Design review of a minibinder against a DegV family protein

The binder covers a largely hydrophobic patch of helix, strand and loop, edged by lysines and arginines, on an EDD domain protein of the DegV family from Peptoniphilaceae. All structures and outcomes here come from computation rather than measurement.

Target sequence: MKKIAIVCDTSADFPREDAEAMGIIYVPFTIDANGNNYIDTYDLDLDSLYKDMKETKEPIRTGCPSPFHYKEAIESADADQCFVVTISSKLSGSHNAAASAIHAVLEEHPDKKIALIDSKSASAGTTNVVTKLYEWIQEGKSFEEIHKAIEDYAEEQRTFFILESMDNLIKNGRIPKLAGKAVNVLNMKPIMKSEHGTIALHQINRGFKKSLMRLADDLIKISKEKSADLITICYSQAEDKAEMLKNRLQEEIENAKILMIQTKGLASAYADYGGIVVAL

Starting binder, 92 residues: LSEEFVEVVREIVEELRELSDSDDEEVSRSGNLLAQIIEGVADEFLEEREEEEEEDEDEEDEEEEEEEKRLIRLMRELAEELKELAKKRKRR

This is the structural model for those sequences.
């Protein structure tokens, strides 16, 4: 019986207990804020990170995992078949680092099967990709069946987010500076989305709550059109807002698993205080 | 005045979309997103005015006119900043 391993960067937001039960092997991002370096493991103190992000005079910075760290993670899995899942290749060099690591592993172990999966998303969307991989592995699907299915899933998945502040995305070049300035000077709380792995505008609204309710309506519509079976809500110091969204969805959506998950370090750094990320 | 607002916004958006055809990725992405943001703001502003006309016809037109002028000014300033960015990046 061949074991299929899952390696992913810390764009996937799992509680420690869930990641351990699923056997996920994380490769962590780093975060520099206010002169302090954080490694995005379960030992990261989120309260300290939020404080540093609030107090810093300089932009925060993040660093993707190295090829070396990906190679170590893949080798530690002790499996002949492995999926490696990354944050969108349009948002980070993490995908390229994983590709380099996979190349190096296959030179030493040419009989291994290793699939690199660009989630084309972050946070909730990367989390969903890993969740679907785990579920299909548990159902006993073959590596080849899962690989084909997950690439289609990642391409068709929809990811949305609403932030109280986009400053960290702007300062780190994930949103054009002028677009970020426009949102700020025009005092808007837009619904943003993933579009082919990049950040795009979904809908302009003046208030966070207005965006949240309009997003809920859109998610219900999309869920019914896709017959979605998994919806993940990731929240960054926004549990009340995430609960409001989940409750609204549960009133209208019968057959989807709806998860609420607190963001890990990387997603918290970019979603900032008050952010919501949803994928289906 | 609303008719004038729609025409000015349309002109600004067209200008931004022309800039978004740039071969410079930063200029192209900025122009596309700015155009969408400005269109969405204009749509929300006009939607709010329709609701006010149905509920309260005695609201001062002067306040709405000043808000329109301020909004147009901000939109033009953003468009001008993109033009300056495009010139700056062309020199690089």
């Amino acid at each position: 019986m061949k074991k299929i391993a899952i390696v992913c960067d810390t764009s996937a937001d799992f509680p420690r207990e869930d990641a351990e039960a699923m056997g996920i092997i994380y490769v962590p991002f780093t975060i520099d804020a206010n002169g302090n370096n954080y490694i995005d493991t379960y030992d990261l103190d989120l309260d300290s990170l939020y404080k540093d992000m609030k107090e810093t005079k300089e932009p925060i910075r993040t660093g993707c995992p190295s090829p070396f760290h990906y190679k170590e993670a893949i080798e530690s899995a002790d499996a002949d078949q492995c999926f490696v899942v990354t944050i969108s290749s349009k948002l980070s060099g993490s995908h390229n680092a994983a590709a380099s690591a996979i190349h190096a592993v296959l030179e030493e172990h040419p009989d291994k099967k290793i699939a690199l999966i660009d989630s084309k998303s972050a946070s909730a969307g990367t989390t969903n990709v890993v969740t679907k991989l785990y579920e299909w592995i548990q159902e006993g699907k073959s590596f080849e069946e899962i690989h084909k299915a997950i690439e289609d899933y990642a391409e068709e998945q929809r990811t949305f987010f609403i932030l109280e502040s986009m400053d960290n995305l702007i300062k780190n070049g994930r949103i054009p500076k002028l677009a970020g300035k426009a949102v700020n000077v025009l005092n808007m709380k837009p619904i943003m989305k993933s579009e082919h792995g990049t950040i795009a505008l979904h809908q302009i609204n003046r208030g966070f709550k207005k965006s949240l309710m309009r997003l809920a309506d859109d998610l219900i519509k999309i869920s019914k059109e896709k017959s979605a079976d998994l919806i993940t809500i990731c929240y960054s110091q926004a549990e009340d807002k995430a609960e409001m969204l989940k409750n609204r969805l549960q009133e209208e959506i019968e057959n989807a698993k709806i998860l609420m998950i607190q963001t890990k370090g990387l997603a918290s750094a970019y979603a900032d205080y008050g952010g919501i990320v949803v994928a289906l | 005045l609303s008719e004038e607002f729609v025409e000015v916004v349309r002109e600004i958006v067209e200008e931004l979309r022309e800039l978004s055809d740039s071969d410079d990725e930063e200029v192209s992405r900025s122009g596309n997103l700015l155009a969408q943001i400005i269109e969405g703001v204009a749509d929300e502003f006009l939607e709010e005015r329709e609701e006010e006309e149905e509920e309260d016809e005695d609201e001062e037109d002067e306040e709405e006119e000043e808000e329109e002028k301020r909004l147009i000014r901000l939109m033009r300033e953003l468009a001008e900043e993109l033009k300056e960015l495009a010139k700056k990046r062309k020199r690089r």

The binder meets the target with its second and third helices. Each trial modifies the best design so far and is compared with it, and only mutations that improve on it carry forward.

1. With E26P and E81P, predicted binding strength is far lower than for the starting design. Binder E26, in helix 2, has no stable contact, while E81, in helix 3, lies against target L178 and forms a salt bridge with K181. The variant cannot be placed reliably on the target. Proline lacks the backbone hydrogen that helices rely on, so either mutation could distort the binder.

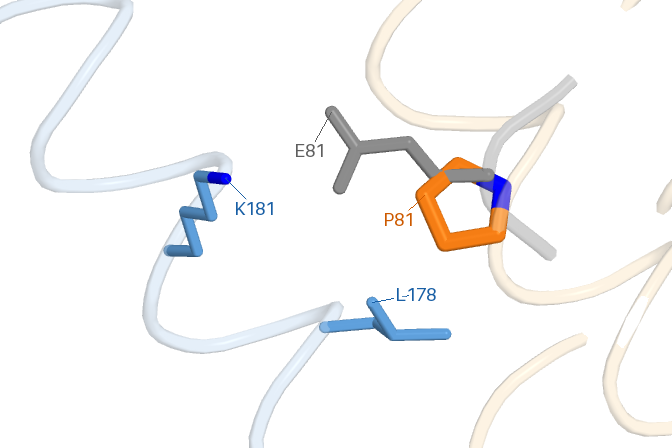
E81P beside target L178 and K181, with the old side chain gray, the new one orange and target residues blue. Throughout, dashed lines are the polar contacts of just the one model drawn; a bond that most other predictions lack is treated as absent in the text.

2. For L33M, the modelled result is a gain in binding, and the mutation carries forward. In helix 2, methionine rests on target P176 and A179 just as leucine does, while binder L78 loses touch with target K181. These contacts do not explain the gain, though a flexible, unbranched side chain may fit more comfortably.

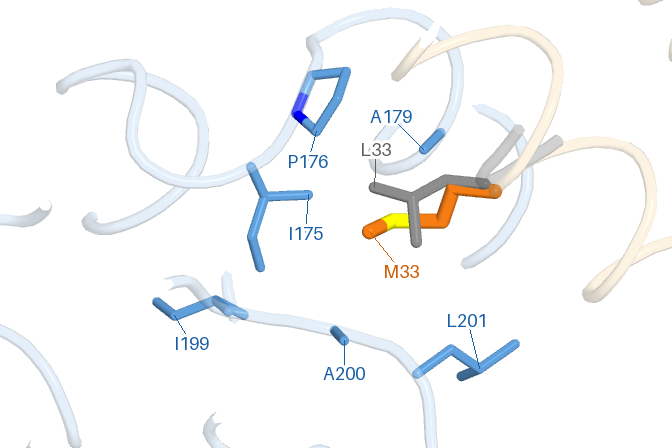
L33M with target P176, A179, A200 and L201.

3. For the binder carrying Q36I and E81Q, association is predicted to be disfavored. Position 36, in helix 2, stays against target L201, and binder M33 and I37 gain contacts in that area. Q81 still touches target L178 but trades the K181 salt bridge for a hydrogen bond. Either mutation could be responsible.

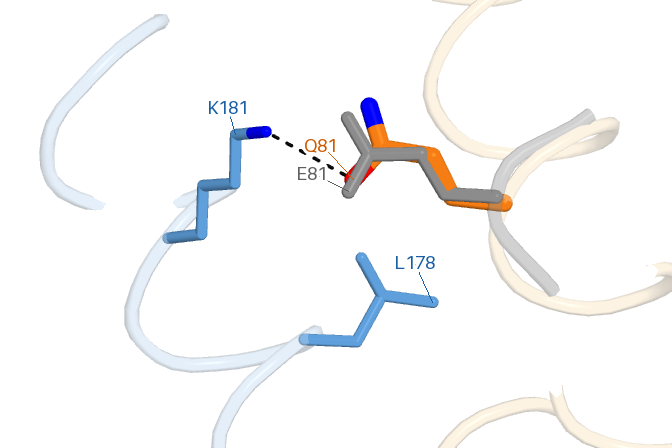
E81Q with target L178 and K181.

4. With L34K and L74A, the computed interaction suffers greatly. Binder L34 lies against target L178, and L74 covers target V185 and L186, whereas the variant has no dependable bound arrangement. Both a charge beside a hydrophobic surface and a shortened side chain are plausible causes.

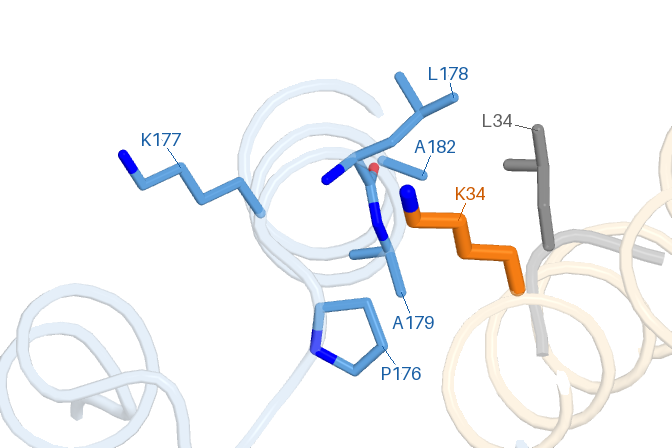
L34K, overlaid on the earlier design's pose, near target P176, L178 and A179.

5. E48Q is probably a neutral change for predicted binding and is not kept. Binder E48, in helix 2, forms a salt bridge with target R206, and glutamine makes no lasting contact. The pair appears dispensable, perhaps because water competes for these charges.

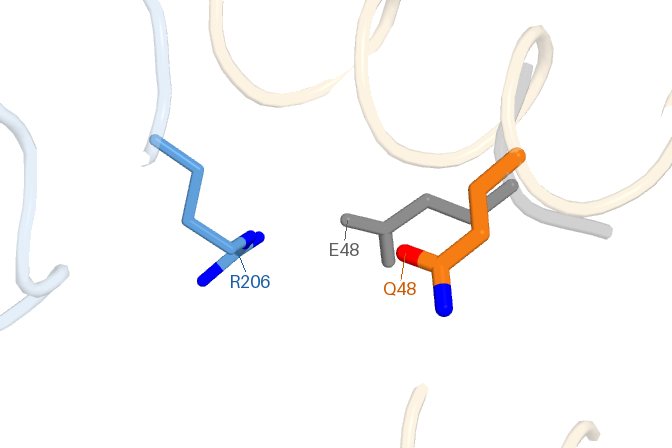
E48Q with target R206.

6. Modelled binding strength for I37W is far lower than for the best design so far. Binder I37, in helix 2, sits among target A179, A182, V183 and I204. Tryptophan leaves the alanines and reaches P190, M192 and L201, while binder R29 loses its hydrogen bond to the target I199 backbone. The ring may be too bulky to let the helix seat properly.

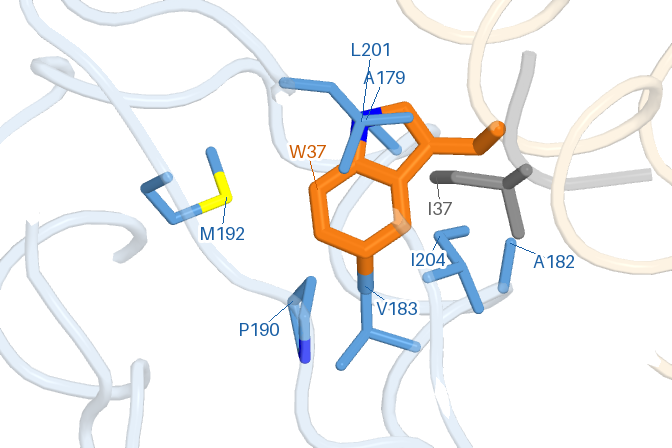
I37W among target A179, A182, V183, P190, M192 and I204.

7. For E48M with E81A, the result is a large loss in predicted binding. The salt bridges to target R206 and K181 disappear: M48 only grazes R206, and A81 retains just L178. Binder E47 also loses its pairing with target R214. Since trial 5 tolerates losing the charge at 48, suspicion falls on E81A, although methionine may carry its own cost.

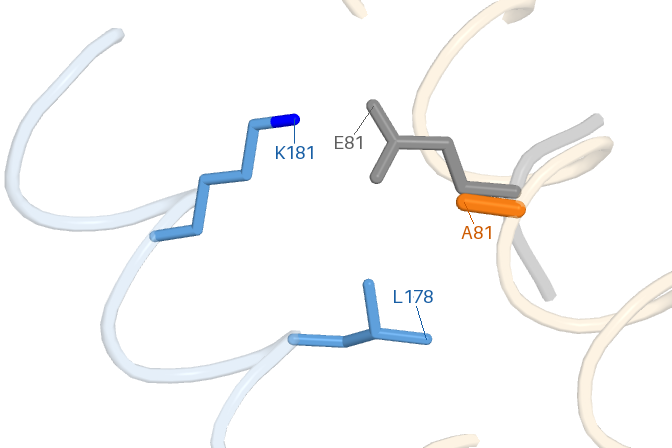
E81A with target L178 and K181.

8. With E26S and E44T, computed association is disfavored. Position 26 makes no stable contact in either form. Binder E44, in helix 2, touches target N205 and pairs with K210 and R214, whereas threonine merely brushes I204. Binder E47 also loses its bridge to K210. Withdrawal from this basic patch is a likely cause, though it is not tested alone.

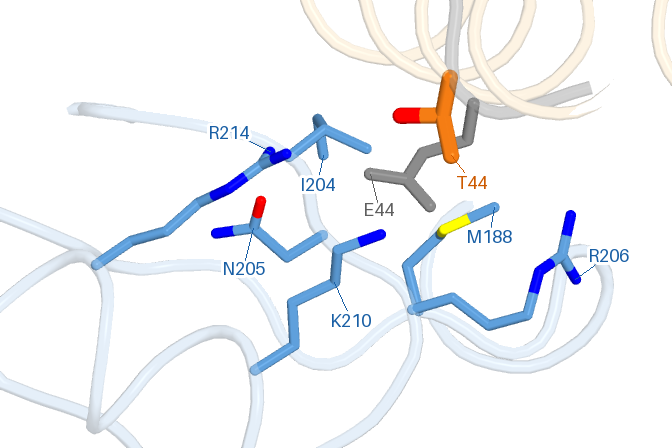
E44T with target I204, N205, K210 and R214.

9. With Q36I alone, the predicted interaction suffers. Both side chains touch target L201, but binder R29 loses its hydrogen bond to the target R174 backbone, and binder L74 leaves target V185. The β-branched isoleucine may shift the binder. This mutation could account for the loss in trial 3.

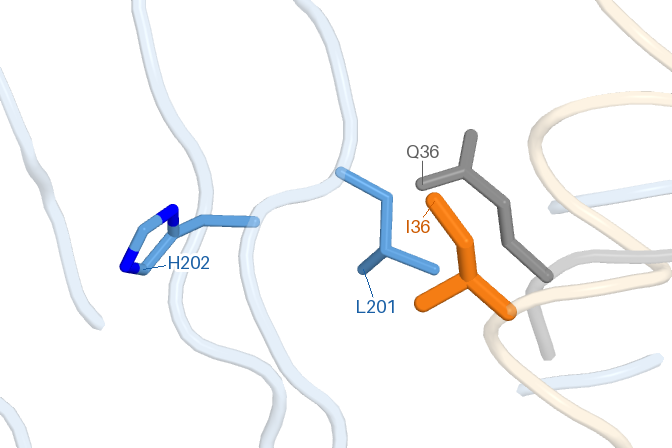
Q36I with target L201 and H202.

10. Q36L with I37T is expected to give a far worse binder. Leucine keeps the contact with target L201, and threonine keeps A182, V183 and I204 but loses A179. A smaller, polar residue probably suits this hydrophobic site poorly, though Q36L may contribute.

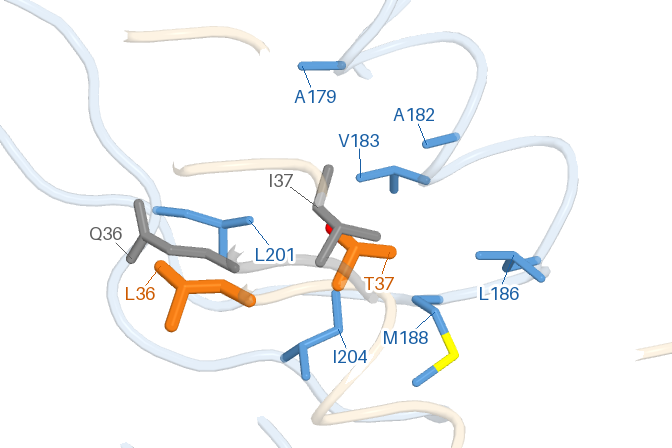
I37T and Q36L with target A179, A182, V183, L201 and I204.

11. For M33F with E81G, computed binding strength is much lower. Phenylalanine adds target M192, A200 and L201 to the existing P176 and A179 contacts. Glycine gives up the K181 salt bridge, scarcely reaches L178 and may loosen helix 3. The ring either fails to compensate or is itself a poor fit.

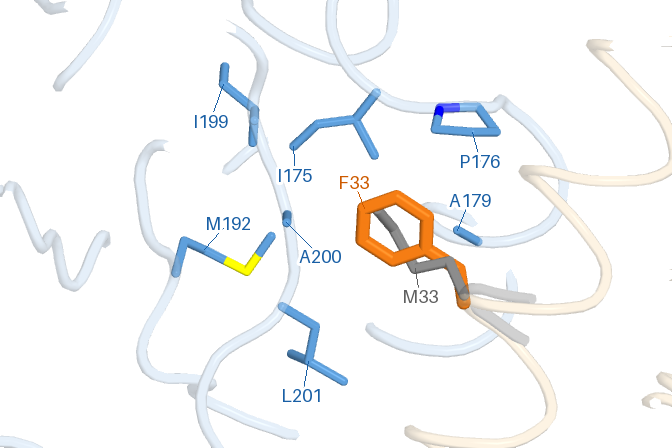
M33F with target P176, A179, M192, A200 and L201.

12. For R29K with L78A, the modelled result is a large loss in binding. Binder R29, in helix 2, rests on target P176 and hydrogen bonds to the backbone of R174 and I199. Lysine, lacking arginine's broad hydrogen-bonding head, only skims P176. In helix 3, alanine loses the contact L78 makes with target A182. Either loss could matter, and new contacts elsewhere do not offset them.

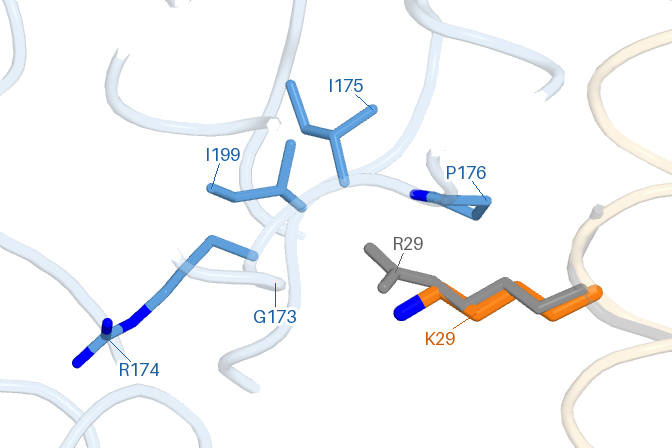
R29K with target R174, P176 and I199.

13. For the binder carrying L74I and L82Q, predicted association is favored, and both helix 3 mutations join L33M. Their partners are unchanged: target V185 and L186 for position 74, and L178 for 82. Elsewhere, binder S30, M33 and L78 gain target P176, A200 and K181 respectively, while contact with target K210 diminishes. The binder may settle differently, but neither mutation can be credited alone.

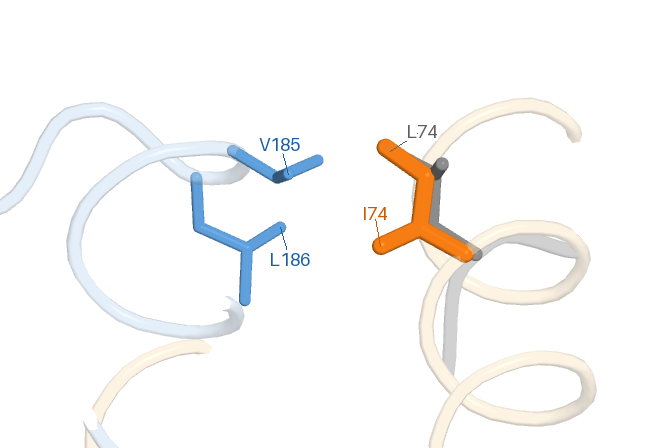
L74I with target V185 and L186.

14. With E44V and D58P, the computed interaction is essentially unaffected, and neither is kept. Valine exchanges the salt bridges to target K210 and R214 for packing against I204 and R206, which may compensate. Binder position 58, in helix 3, has no regular target contact before or after.

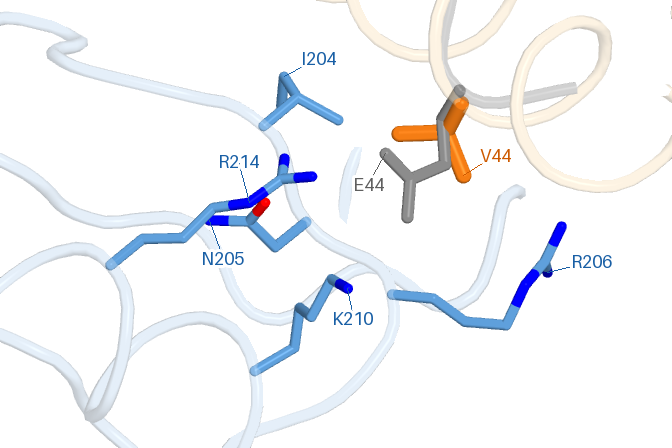
E44V with target I204, R206, K210 and R214.

15. M33L with E44A is predicted to make a worse binder. Returning to leucine keeps target P176 and A179 but drops A200, and binder Q36 leaves target L201. Alanine loses the K210 and R214 bridges without the packing valine supplies. The result agrees with trial 2, but both mutations may contribute.

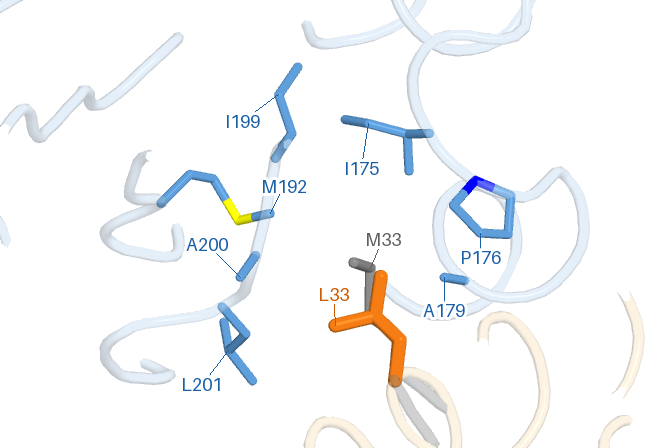
M33L with target P176, A179, A200 and L201.

16. With I37W and V41I, predicted binding strength is far lower. Tryptophan again leaves target A182 for P190, M192 and L201, and I41 adds target I204 to L186 and M188. Binder R29 switches a backbone hydrogen bond from target I199 to G173, and binder E44 loses target R214. As in trial 6, bulk at 37 probably displaces the helix.

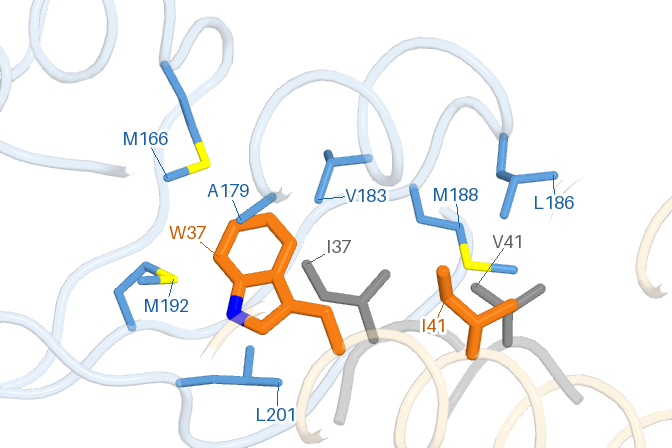
I37W and V41I with target V183, L186, M188, M192 and L201.

17. For E67Q, modelled binding is at parity with the best design so far, which stays unchanged. Neither side chain at this helix 3 position consistently touches the target, which fits the outcome.

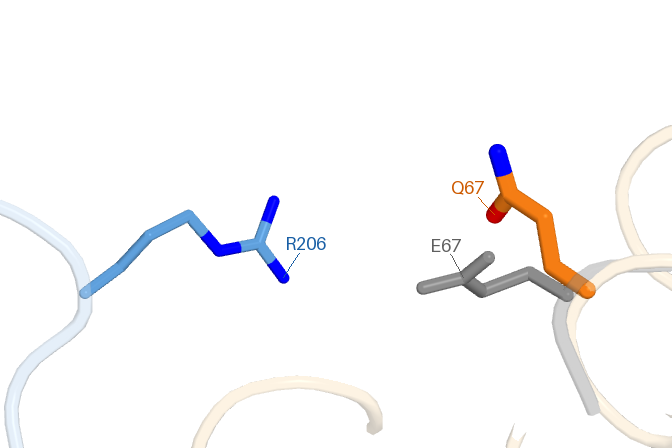
E67Q with target R206.

The best design overall comes from trial 13 and carries L33M, L74I and L82Q. Its interface is confidently modelled, and its predicted binding is far better than that of the starting design.

Final sequence: LSEEFVEVVREIVEELRELSDSDDEEVSRSGNMLAQIIEGVADEFLEEREEEEEEDEDEEDEEEEEEEKRLIRIMRELAEEQKELAKKRKRR

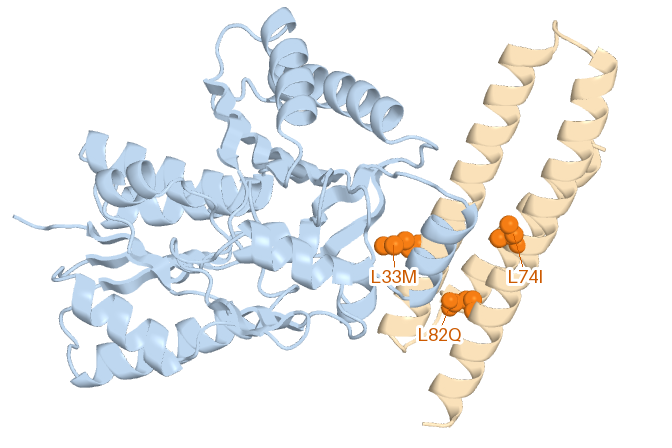
The final complex, with the target pale blue, the binder pale orange, and M33, I74 and Q82 as orange spheres.

The predictions favor medium-sized hydrophobic side chains at the center of the interface. On binder helix 2, that means methionine at 33 against target P176, A179 and A200, and isoleucine at 37 among A179, A182, V183 and I204, with binder V41 covering L186 and M188. On helix 3, I74 and L78 cover the target helix from K181 to L186, with binder Q82 beside target L178, although these positions are tested only in paired mutations.

Around that center, the predictions favor binder R29 for hydrogen bonds to the target backbone, glutamine over isoleucine at 36, and probably E81 opposite target K181. The evidence for R29 and E81 also comes from pairs. Binder position 44 appears to need contact, through either glutamate's charge or valine's packing, while the charges at 48 and 67 seem optional.

The clearest thing to avoid is tryptophan at 37, despite its wider reach. Paired mutations also caution against threonine at 37, lysine at 34, alanine at 74 or 78, and proline, glycine or alanine at 81.